How does an antibody grip a surface where opposite charges sit beside greasy side chains? Our target, an HTH merR-type domain-containing protein from Chloroflexota, offers a basic helical patch, an acidic helix and a partly hydrophobic loop between them. Burying any polar group here costs water contacts that the binder must replace. The structures are generated by a model, and the effects on binding are predicted from them rather than measured.

Target sequence: MPIRINGSIYYRTAEAARIAGVSRSTLLRWVEKGIIEDTPRRDRRGWRLFTEEAVKEIKREASTVEESEQCGRVSGRQ

Starting antibody Fv: VH: EVQLQQSGAELVKPGASVKLSCTASGFTLSFLGVHWVKQRPEQGLEWIGRIGLNTGNTKYDPKFQGKATITADTSSNSAYLQLSSLTSEDTAVYYCSRVSLTGALEYWGQGTLVTVSA VL: DIQMTQSPSSLSASLGGKVTITCKASQDISKYLAWYQHKPGKGPRLLIHYGSNLQPGIPSRFSGSGSGRDYSFSISNLEPEDIATYYCLQTDSLATFGGGTKLEIK

Structure prediction before any mutation:
């Protein structure tokens, strides 16, 4: 579910991952490894808020990465 | 076409500073960090550090702490490497590179030669 | 920080032959390891990412394998264009290149 703050749309980690086509654990691992930047914004409970722009960029990059597809989307048995 | 264009060669004196630039075209240097790498023929490749353009957060190899300063300008889609207190050991080719979601440095600039000469 | 030990530092082989280069990390790097070819006057060329995944456009005679701390890179059917220095790079925590392996064809 998108979150609107001052007219801007944000997504929590689970929704951001779903839109980008990767698992939540993959997205968090990318942030942890510094592959993508951590977001500066948090909600009142301390959960990450991704901008709509960030999610669109992550989705574009994820659709071109064979590794991400193997690790996050296609390896259901692992 | 995805391209990283680096600034031209530099000839500088010991003790000076130099600032190298890296400008992206064909993609945005937003959420995928920009890395800088030093190449000396006898020393191989050395990772210097990285920057995230949206936050400005940097990480450095400890060897380059105090020597290198990495900055970025999102409006010009550019990252910069400043080297201070130059010595002959800083003579090298310096590359910028963009990481991919695989964690690998996939796209590379053409390199900038810095020559430190007394 | 993670140290990478790359072996051997140099290597001489015959055309059509096979060579193997290894990298050992000081800790588990979860396959966040890539292999690069570097030729004088050119930027590094990414050959293999995530331990074993061949980049698009790279010939299948290049291969990588490994997990945990131990990774291997092989070139089979050596060609003259393979004369280069090869590096591993870990990106699990910060980033660290191996010391490099200079390949010569005799």
């Amino acid at each position: 579910m998108p979150i609107r703050i001052n007219g801007s749309i944000y997504y929590r980690t689970a929704e951001a991952a779903r839109i980008a086509g990767v698992s939540r654990s993959t997205l968090l691992r990318w942030v942890e490894k510094g592959i993508i930047e951590d977001t500066p914004r948090r909600d009142r409970r301390g959960w990450r808020l991704f901008t709509e722009e960030a999610v669109k960029e992550i989705k574009r990059e994820a659709s071109t990465v064979e590794e991400s597809e193997q690790c996050g989307r296609v390896s259901g048995r692992q | 076409e995805v391209q990283l264009q680096q600034s031209g060669a530099e000839l500088v004196k010991p003790g000076a500073s130099v600032k190298l630039s890296c400008t992206a075209s064909g993609f945005t240097l937003s959420f995928l960090g920009v890395h800088w790498v030093k190449q000396r023929p006898e020393q191989g490749l050395e990772w210097i550090g990285r920057i995230g353009l949206n936050t400005g957060n940097t990480k450095y190899d400890p060897k380059f702490q105090g020597k290198a300063t990495i900055t970025a300008d999102t409006s010009s889609n550019s990252a910069y490497l400043q080297l201070s207190s130059l010595t002959s050991e800083d003579t090298a080719v310096y590359y910028c590179s963009r990481v991919s979601l695989t964690g690998a440095l996939e796209y590379w600039g053409q390199g900038t030669l810095v020559t430190v000469s007394a | 920080d993670i140290q990478m030990t790359q072996s051997p530092s140099s290597l001489s082989a015959s055309l059509g032959g096979k060579v193997t280069i290894t990298c050992k990390a000081s800790q588990d790097i979860s396959k966040y390891l890539a292999w690069y070819q570097h030729k004088p006057g050119k930027g590094p060329r990414l050959l293999i990412h995530y331990g074993s995944n061949l980049q698009p456009g790279i010939p299948s005679r290049f291969s990588g394998s490994g997990s945990g701390r131990d990774y291997s890179f092989s070139i089979s059917n050596l060609e003259p264009e393979d004369i280069a220095t090869y590096y591993c790079l870990q990106t699990d925590s910060l980033a660290t290149f191996g010391g490099g392996t200079k390949l010569e064809i005799k």

Numbering is sequential along each chain. Antibody residues are marked heavy or light, and unmarked residues belong to the target. Each mutant is compared with the template, the best design so far.

Initially, heavy CDR-H1 and CDR-H2 meet E37 in the target's loop. CDR-H3 reaches W30 and the acidic helix around E61, while the light chain faces K33.

## Mutant 1

Heavy F31Y/L101S is expected to hurt binding. In the template, heavy F31 in CDR-H1 shares a backbone hydrogen bond with E37 and leans on E57. Heavy L101 in CDR-H3 bonds to W30 through its backbone and nestles among W30, E61, A62 and V65. The mutant cannot be placed reliably. Serine may leave that niche underfilled, though either mutation could be responsible.

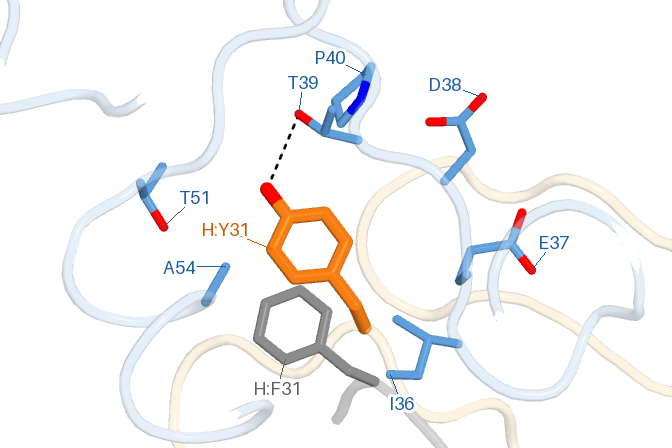
Heavy F31Y near E37, T51 and A54, with the old side chain gray, the new one orange and target residues blue. Each close-up shows one of several predicted models, with close polar atoms joined by dashes; the text counts only contacts that most of the models share.

## Mutant 2

On its own, heavy L101I is also expected to hurt. No dependable binding geometry emerges. Isoleucine is as greasy as leucine but branches closer to the backbone, so the niche beside W30 probably selects for shape as well as hydrophobicity.

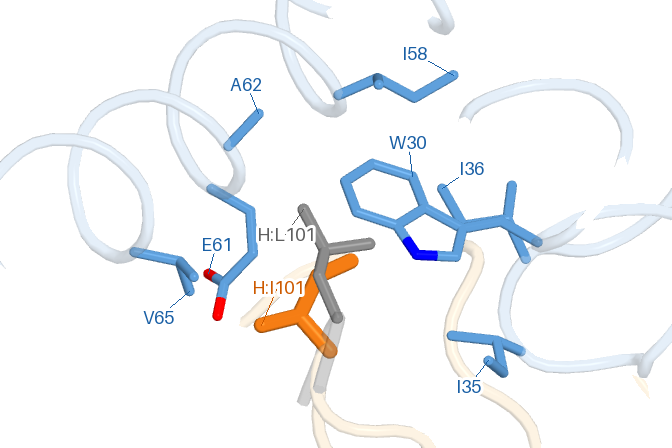
Heavy L101I among W30, E61, A62 and V65.

## Mutant 3

Combining heavy F31Y with light D92Y is expected to hurt. Light D92 in CDR-L3 forms a salt bridge with K33, which neutral tyrosine cannot do. That is a plausible cost, but the mutant's placement is too uncertain to separate the mutations.

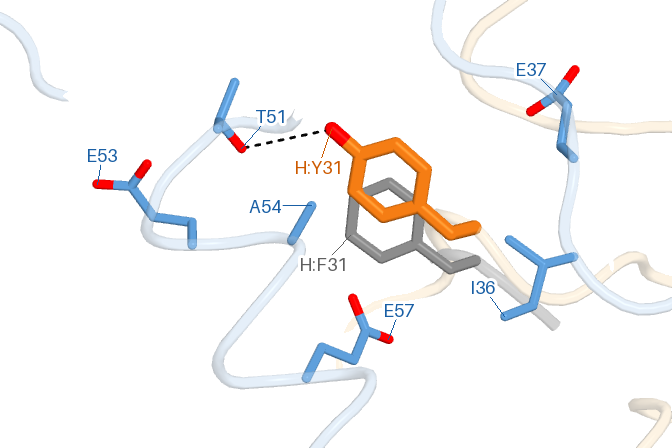
Heavy F31Y beside E37, A54 and E57.

## Mutant 4

Heavy R98N with light Y32D is expected to hurt. The template pairs heavy R98 in CDR-H3 with E61 and rests light Y32 in CDR-L1 against K33. Aspartate might seem suited to a lysine, yet the mutant has no convincing docked arrangement. Losing the positive charge, the aromatic ring or both could explain this.

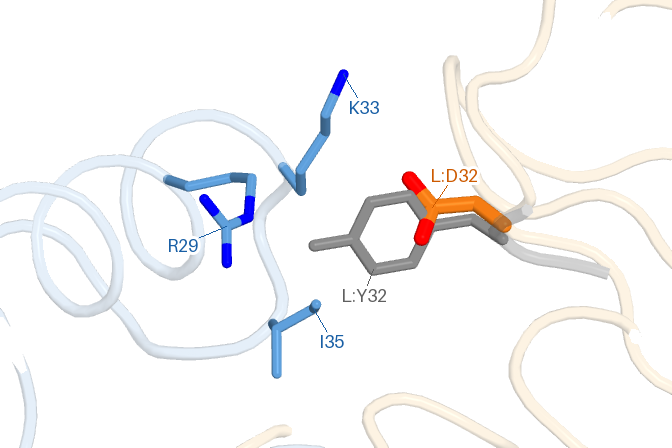
Light Y32D near R29, K33 and I35, with the mutant laid onto the template's pose.

## Mutant 5

Light H49K is expected to make little difference. This framework histidine has no consistent target partner, and lysine merely grazes S68. An added charge apparently earns little without an opposite charge to pair with. The template stays.

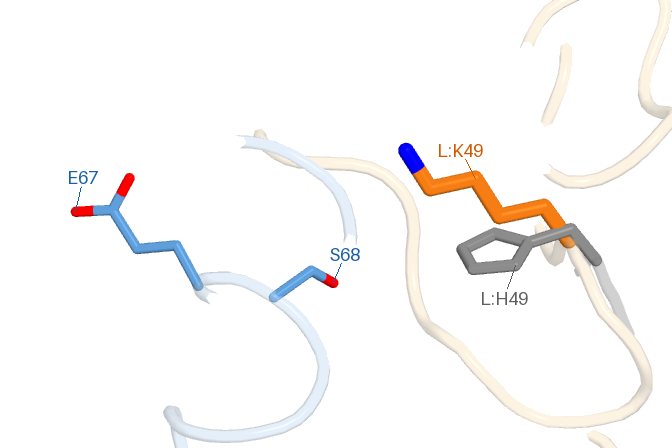
Light H49K near E67 and S68.

## Mutant 6

With heavy F31Y and light Y32W together, predicted binding is about unchanged. Heavy Y31 keeps the backbone bond to E37, hydrogen-bonds to T51 and lies against A54 instead of E57. Light W32 extends its ring contact from K33 to R29 and I35, and heavy L101 reaches I36. These new contacts bring no net gain, and neither mutation is adopted here.

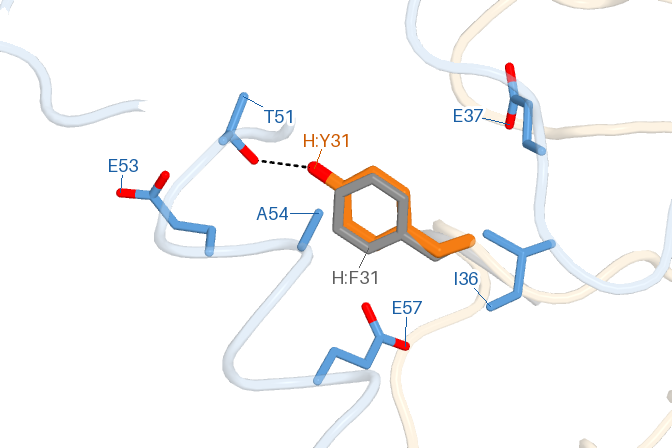
Heavy F31Y near E37, T51 and A54.

## Mutant 7

Heavy S100R with light Y32W is expected to help. In CDR-H3, heavy S100 only brushes I35, whereas arginine forms a salt bridge with E61 and a hydrogen bond to T64. Light W32 again spans R29, K33 and I35, its broad ring suiting their hydrocarbon portions, and light Y50 meets Q70.

Comparison with mutant 6 points toward the arginine, but neither mutation is tested alone. Both enter the template.

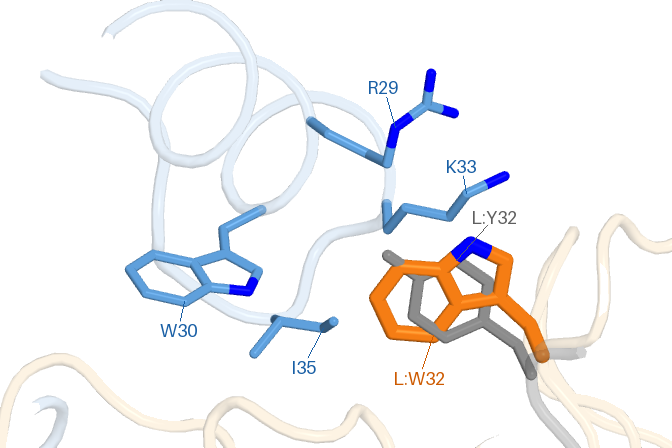
Light Y32W beside R29, K33 and I35.

## Mutant 8

Heavy G103E plus light D92S is expected to hurt. Where the CDR-H3 glycine hardly reaches I35, glutamate bridges to R29 and K33, hydrogen-bonds to W30 and touches I35. However, light S92 gives up aspartate's salt bridge and backbone bond to K33. Although light T91 picks up a backbone bond there, light W32 loses K33 and I35. The new charge pairs seem not to repay this disruption.

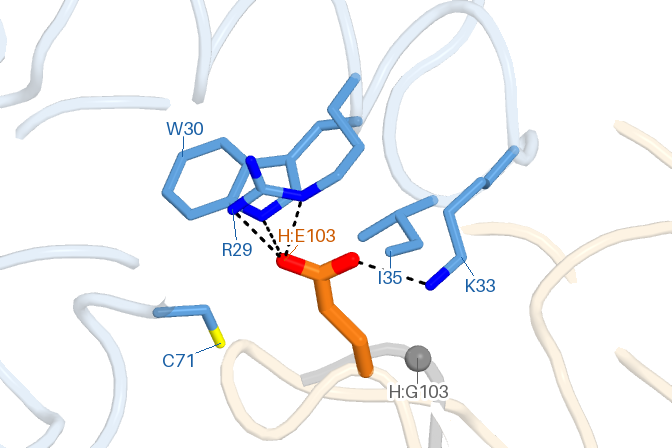
Heavy G103E among R29, W30, K33 and I35.

## Mutant 9

Heavy L53P is expected to help greatly. This CDR-H2 position loses its backbone hydrogen bond to E37, which proline only skims. Elsewhere, heavy R100 settles against E61 and releases T64, light H49 bonds to E69, light P56 meets S68, and light Y50 leaves Q70.

The local contacts do not explain the gain. Proline restricts backbone motion and may hold the loop in a useful shape. It joins the template.

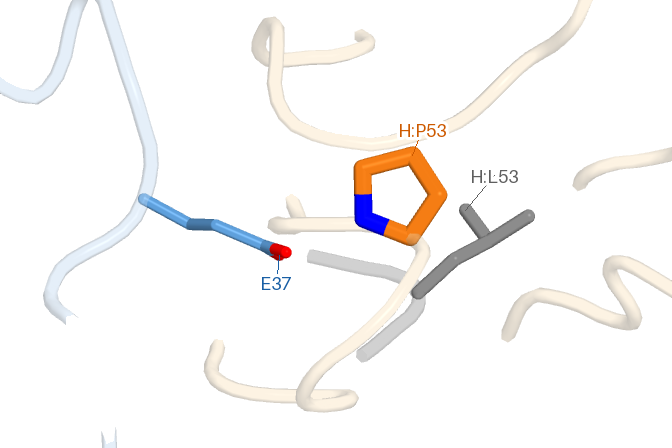
Heavy L53P next to E37.

## Mutant 10

Taken alone, heavy R98N is expected to hurt. Shorter, neutral asparagine loses the E61 salt bridge and finds no lasting replacement. Heavy R100 also lies less closely against E61. Contacts shift around the edge, including a new bridge from light K31 to E69, but do not compensate. Heavy R98 thus appears valuable even with another arginine nearby.

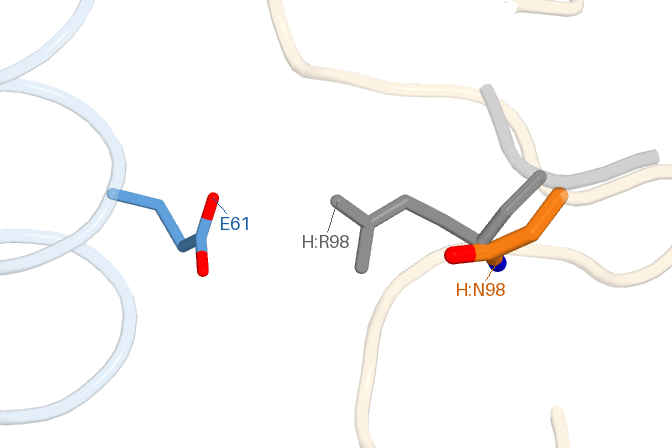
Heavy R98N near E61.

## Mutant 11

Heavy T55S/G103R is expected to hurt badly. In CDR-H2, serine preserves threonine's hydrogen bonds to E37 but loses its snug fit. Arginine, replacing the tiny glycine, presses on K33 and I35 and brings positive charge close to R29 and K33. Heavy G33 loses its backbone bond to I35, and heavy V99 also leaves I35. Repulsion and crowding are likely causes, though serine may contribute.

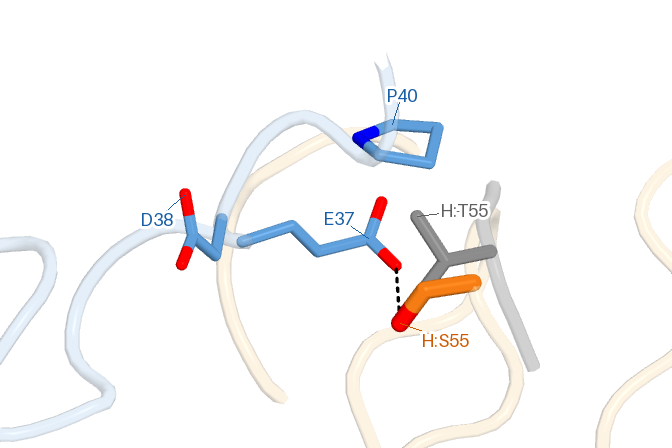
Heavy T55S near E37, D38 and P40.

## Mutant 12

The pair heavy R100F/T102D is expected to hurt substantially. Phenylalanine exchanges the E61 salt bridge for nonpolar contact with T64 and V65. Heavy T102 in CDR-H3 lightly contacts V65 and E69, whereas aspartate engages nothing consistently, and light H49 loses E69. Removing positive charge while adding negative charge probably suits this acidic region poorly.

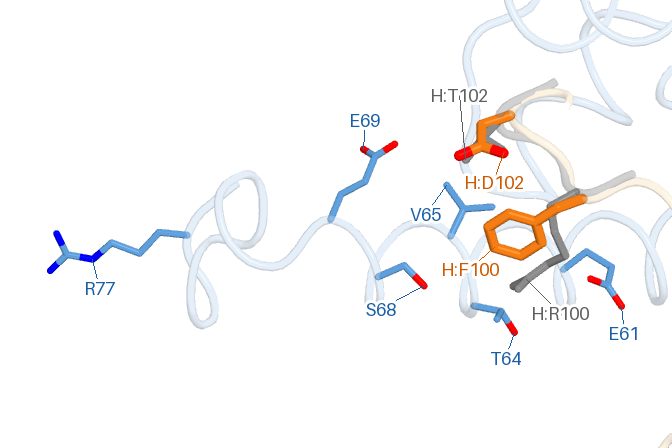
Heavy R100F/T102D near E61, T64, V65 and E69.

## Mutant 13

Heavy T102S with light D92A is expected to hurt severely. Serine drops threonine's faint contacts with V65 and E69, and heavy R50 leaves G34. Light A92 retains the backbone bond to K33 but cannot form the salt bridge. Every mutant replacing light D92 fares worse, suggesting that its charge matters, although each also carries another mutation.

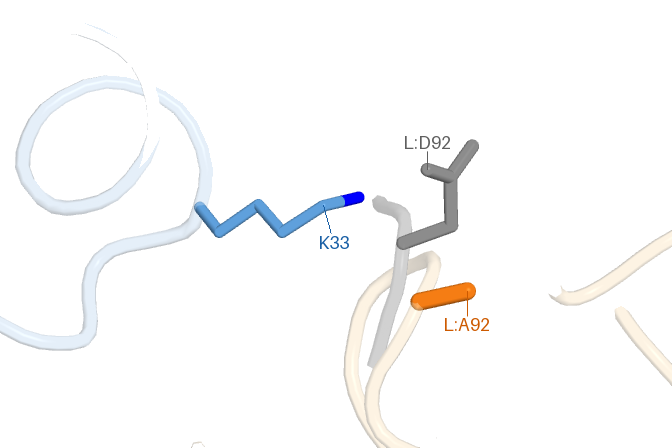
Light D92A beside K33.

## Mutant 14

Heavy N54W alongside light L54F is expected to hurt. In CDR-H2, tryptophan keeps the backbone bond to E37 but loses asparagine's side-chain bond and close fit. Heavy F31 also loosens from E37 and E61, and heavy S30 from E57. Light position 54 in CDR-L2 goes from no regular contact to a glancing one with G72. The likelier problem is bulk where E37 favors a compact polar partner.

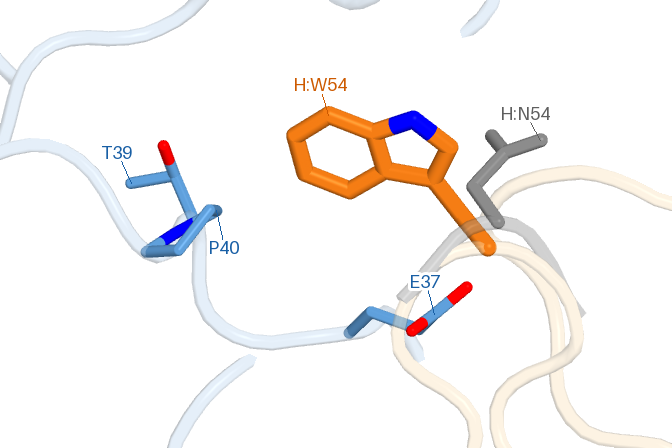
Heavy N54W near E37, T39 and P40.

## Mutant 15

Heavy G52K with light Y50W is expected to hurt considerably. The CDR-H2 glycine scarcely meets E37, while lysine lies against it and bonds to the G34 backbone. In CDR-L2, tryptophan reaches V65 and E69, where tyrosine has no stable partner. But the antibody shifts, breaking the backbone bonds from heavy F31 to E37 and heavy G33 to I35. The larger side chains may prevent close seating on the loop.

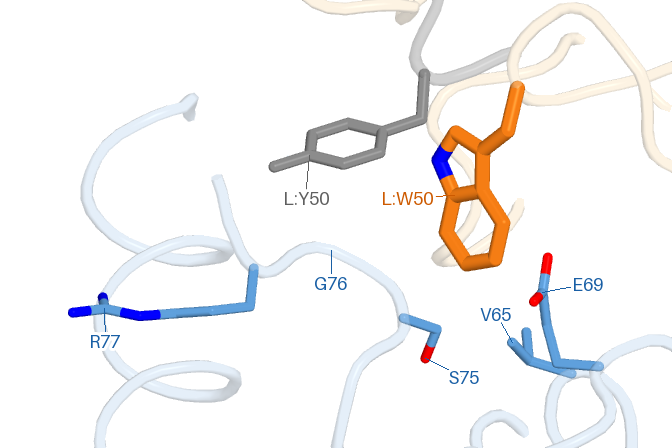
Light Y50W near V65 and E69.

## Mutant 16

Heavy F31Y/G33A is expected to help. Both CDR-H1 positions keep their backbone bonds, to E37 and I35 respectively. Tyrosine retains ring contact with E37 and E57 but trades I36, I58 and E61 for E53 and A54. Heavy L101 gains I36, while heavy S30, L32 and R50 lose contacts with E57, I35 and G34, respectively.

Tyrosine may suit the more polar surroundings, and alanine may steady the loop, but their contributions cannot be separated. Both are kept.

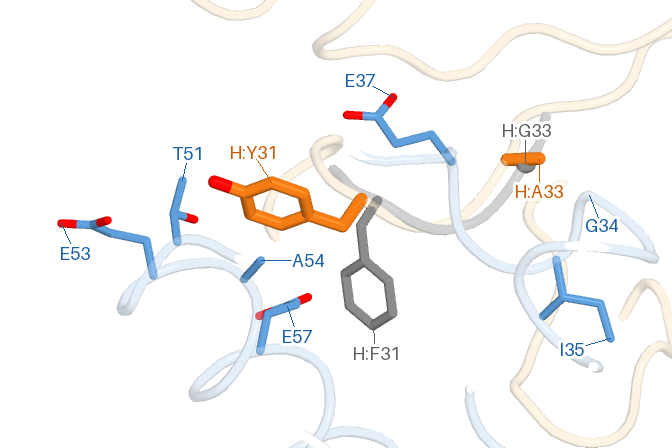
Heavy F31Y/G33A near I35, E37, E53, A54 and E57.

## What the target asks for

The best design overall carries heavy F31Y/G33A/L53P/S100R and light Y32W. Its interface is modelled with confidence, and its predicted binding is far better than at the start.

Final design: VH: EVQLQQSGAELVKPGASVKLSCTASGFTLSYLAVHWVKQRPEQGLEWIGRIGPNTGNTKYDPKFQGKATITADTSSNSAYLQLSSLTSEDTAVYYCSRVRLTGALEYWGQGTLVTVSA VL: DIQMTQSPSSLSASLGGKVTITCKASQDISKWLAWYQHKPGKGPRLLIHYGSNLQPGIPSRFSGSGSGRDYSFSISNLEPEDIATYYCLQTDSLATFGGGTKLEIK

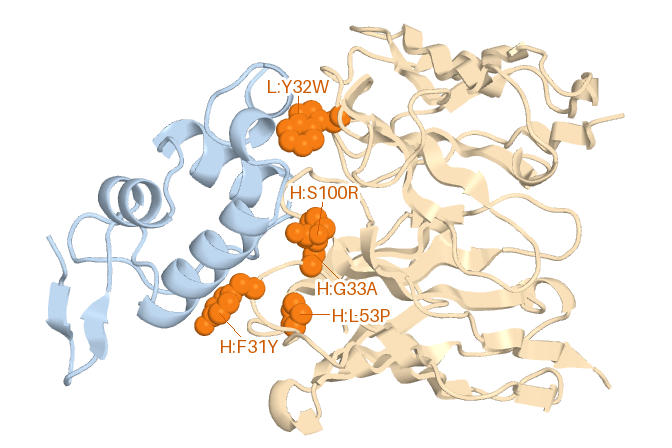
The final complex, with the target pale blue, the antibody pale orange and side chains that differ from the start as orange spheres.

Along the target's loop, the predictions favor backbone pairing of heavy Y31 and A33 with E37 and I35. They also favor compact hydrogen-bonding side chains at heavy N54 and T55, with proline beside them at heavy 53.

On the helices, they favor arginines at heavy 98 and 100 facing E61, leucine at heavy 101 beside W30, and aspartate at light 92 facing K33. A broad aromatic ring at light 32 covers R29, K33 and I35. Only the preferences at heavy 53, 98 and 101 rest on single mutations.

The predictions discourage replacing the glycines at heavy 52 and 103 with long side chains, bringing like charges together, and trading established salt bridges or backbone bonds for contacts elsewhere.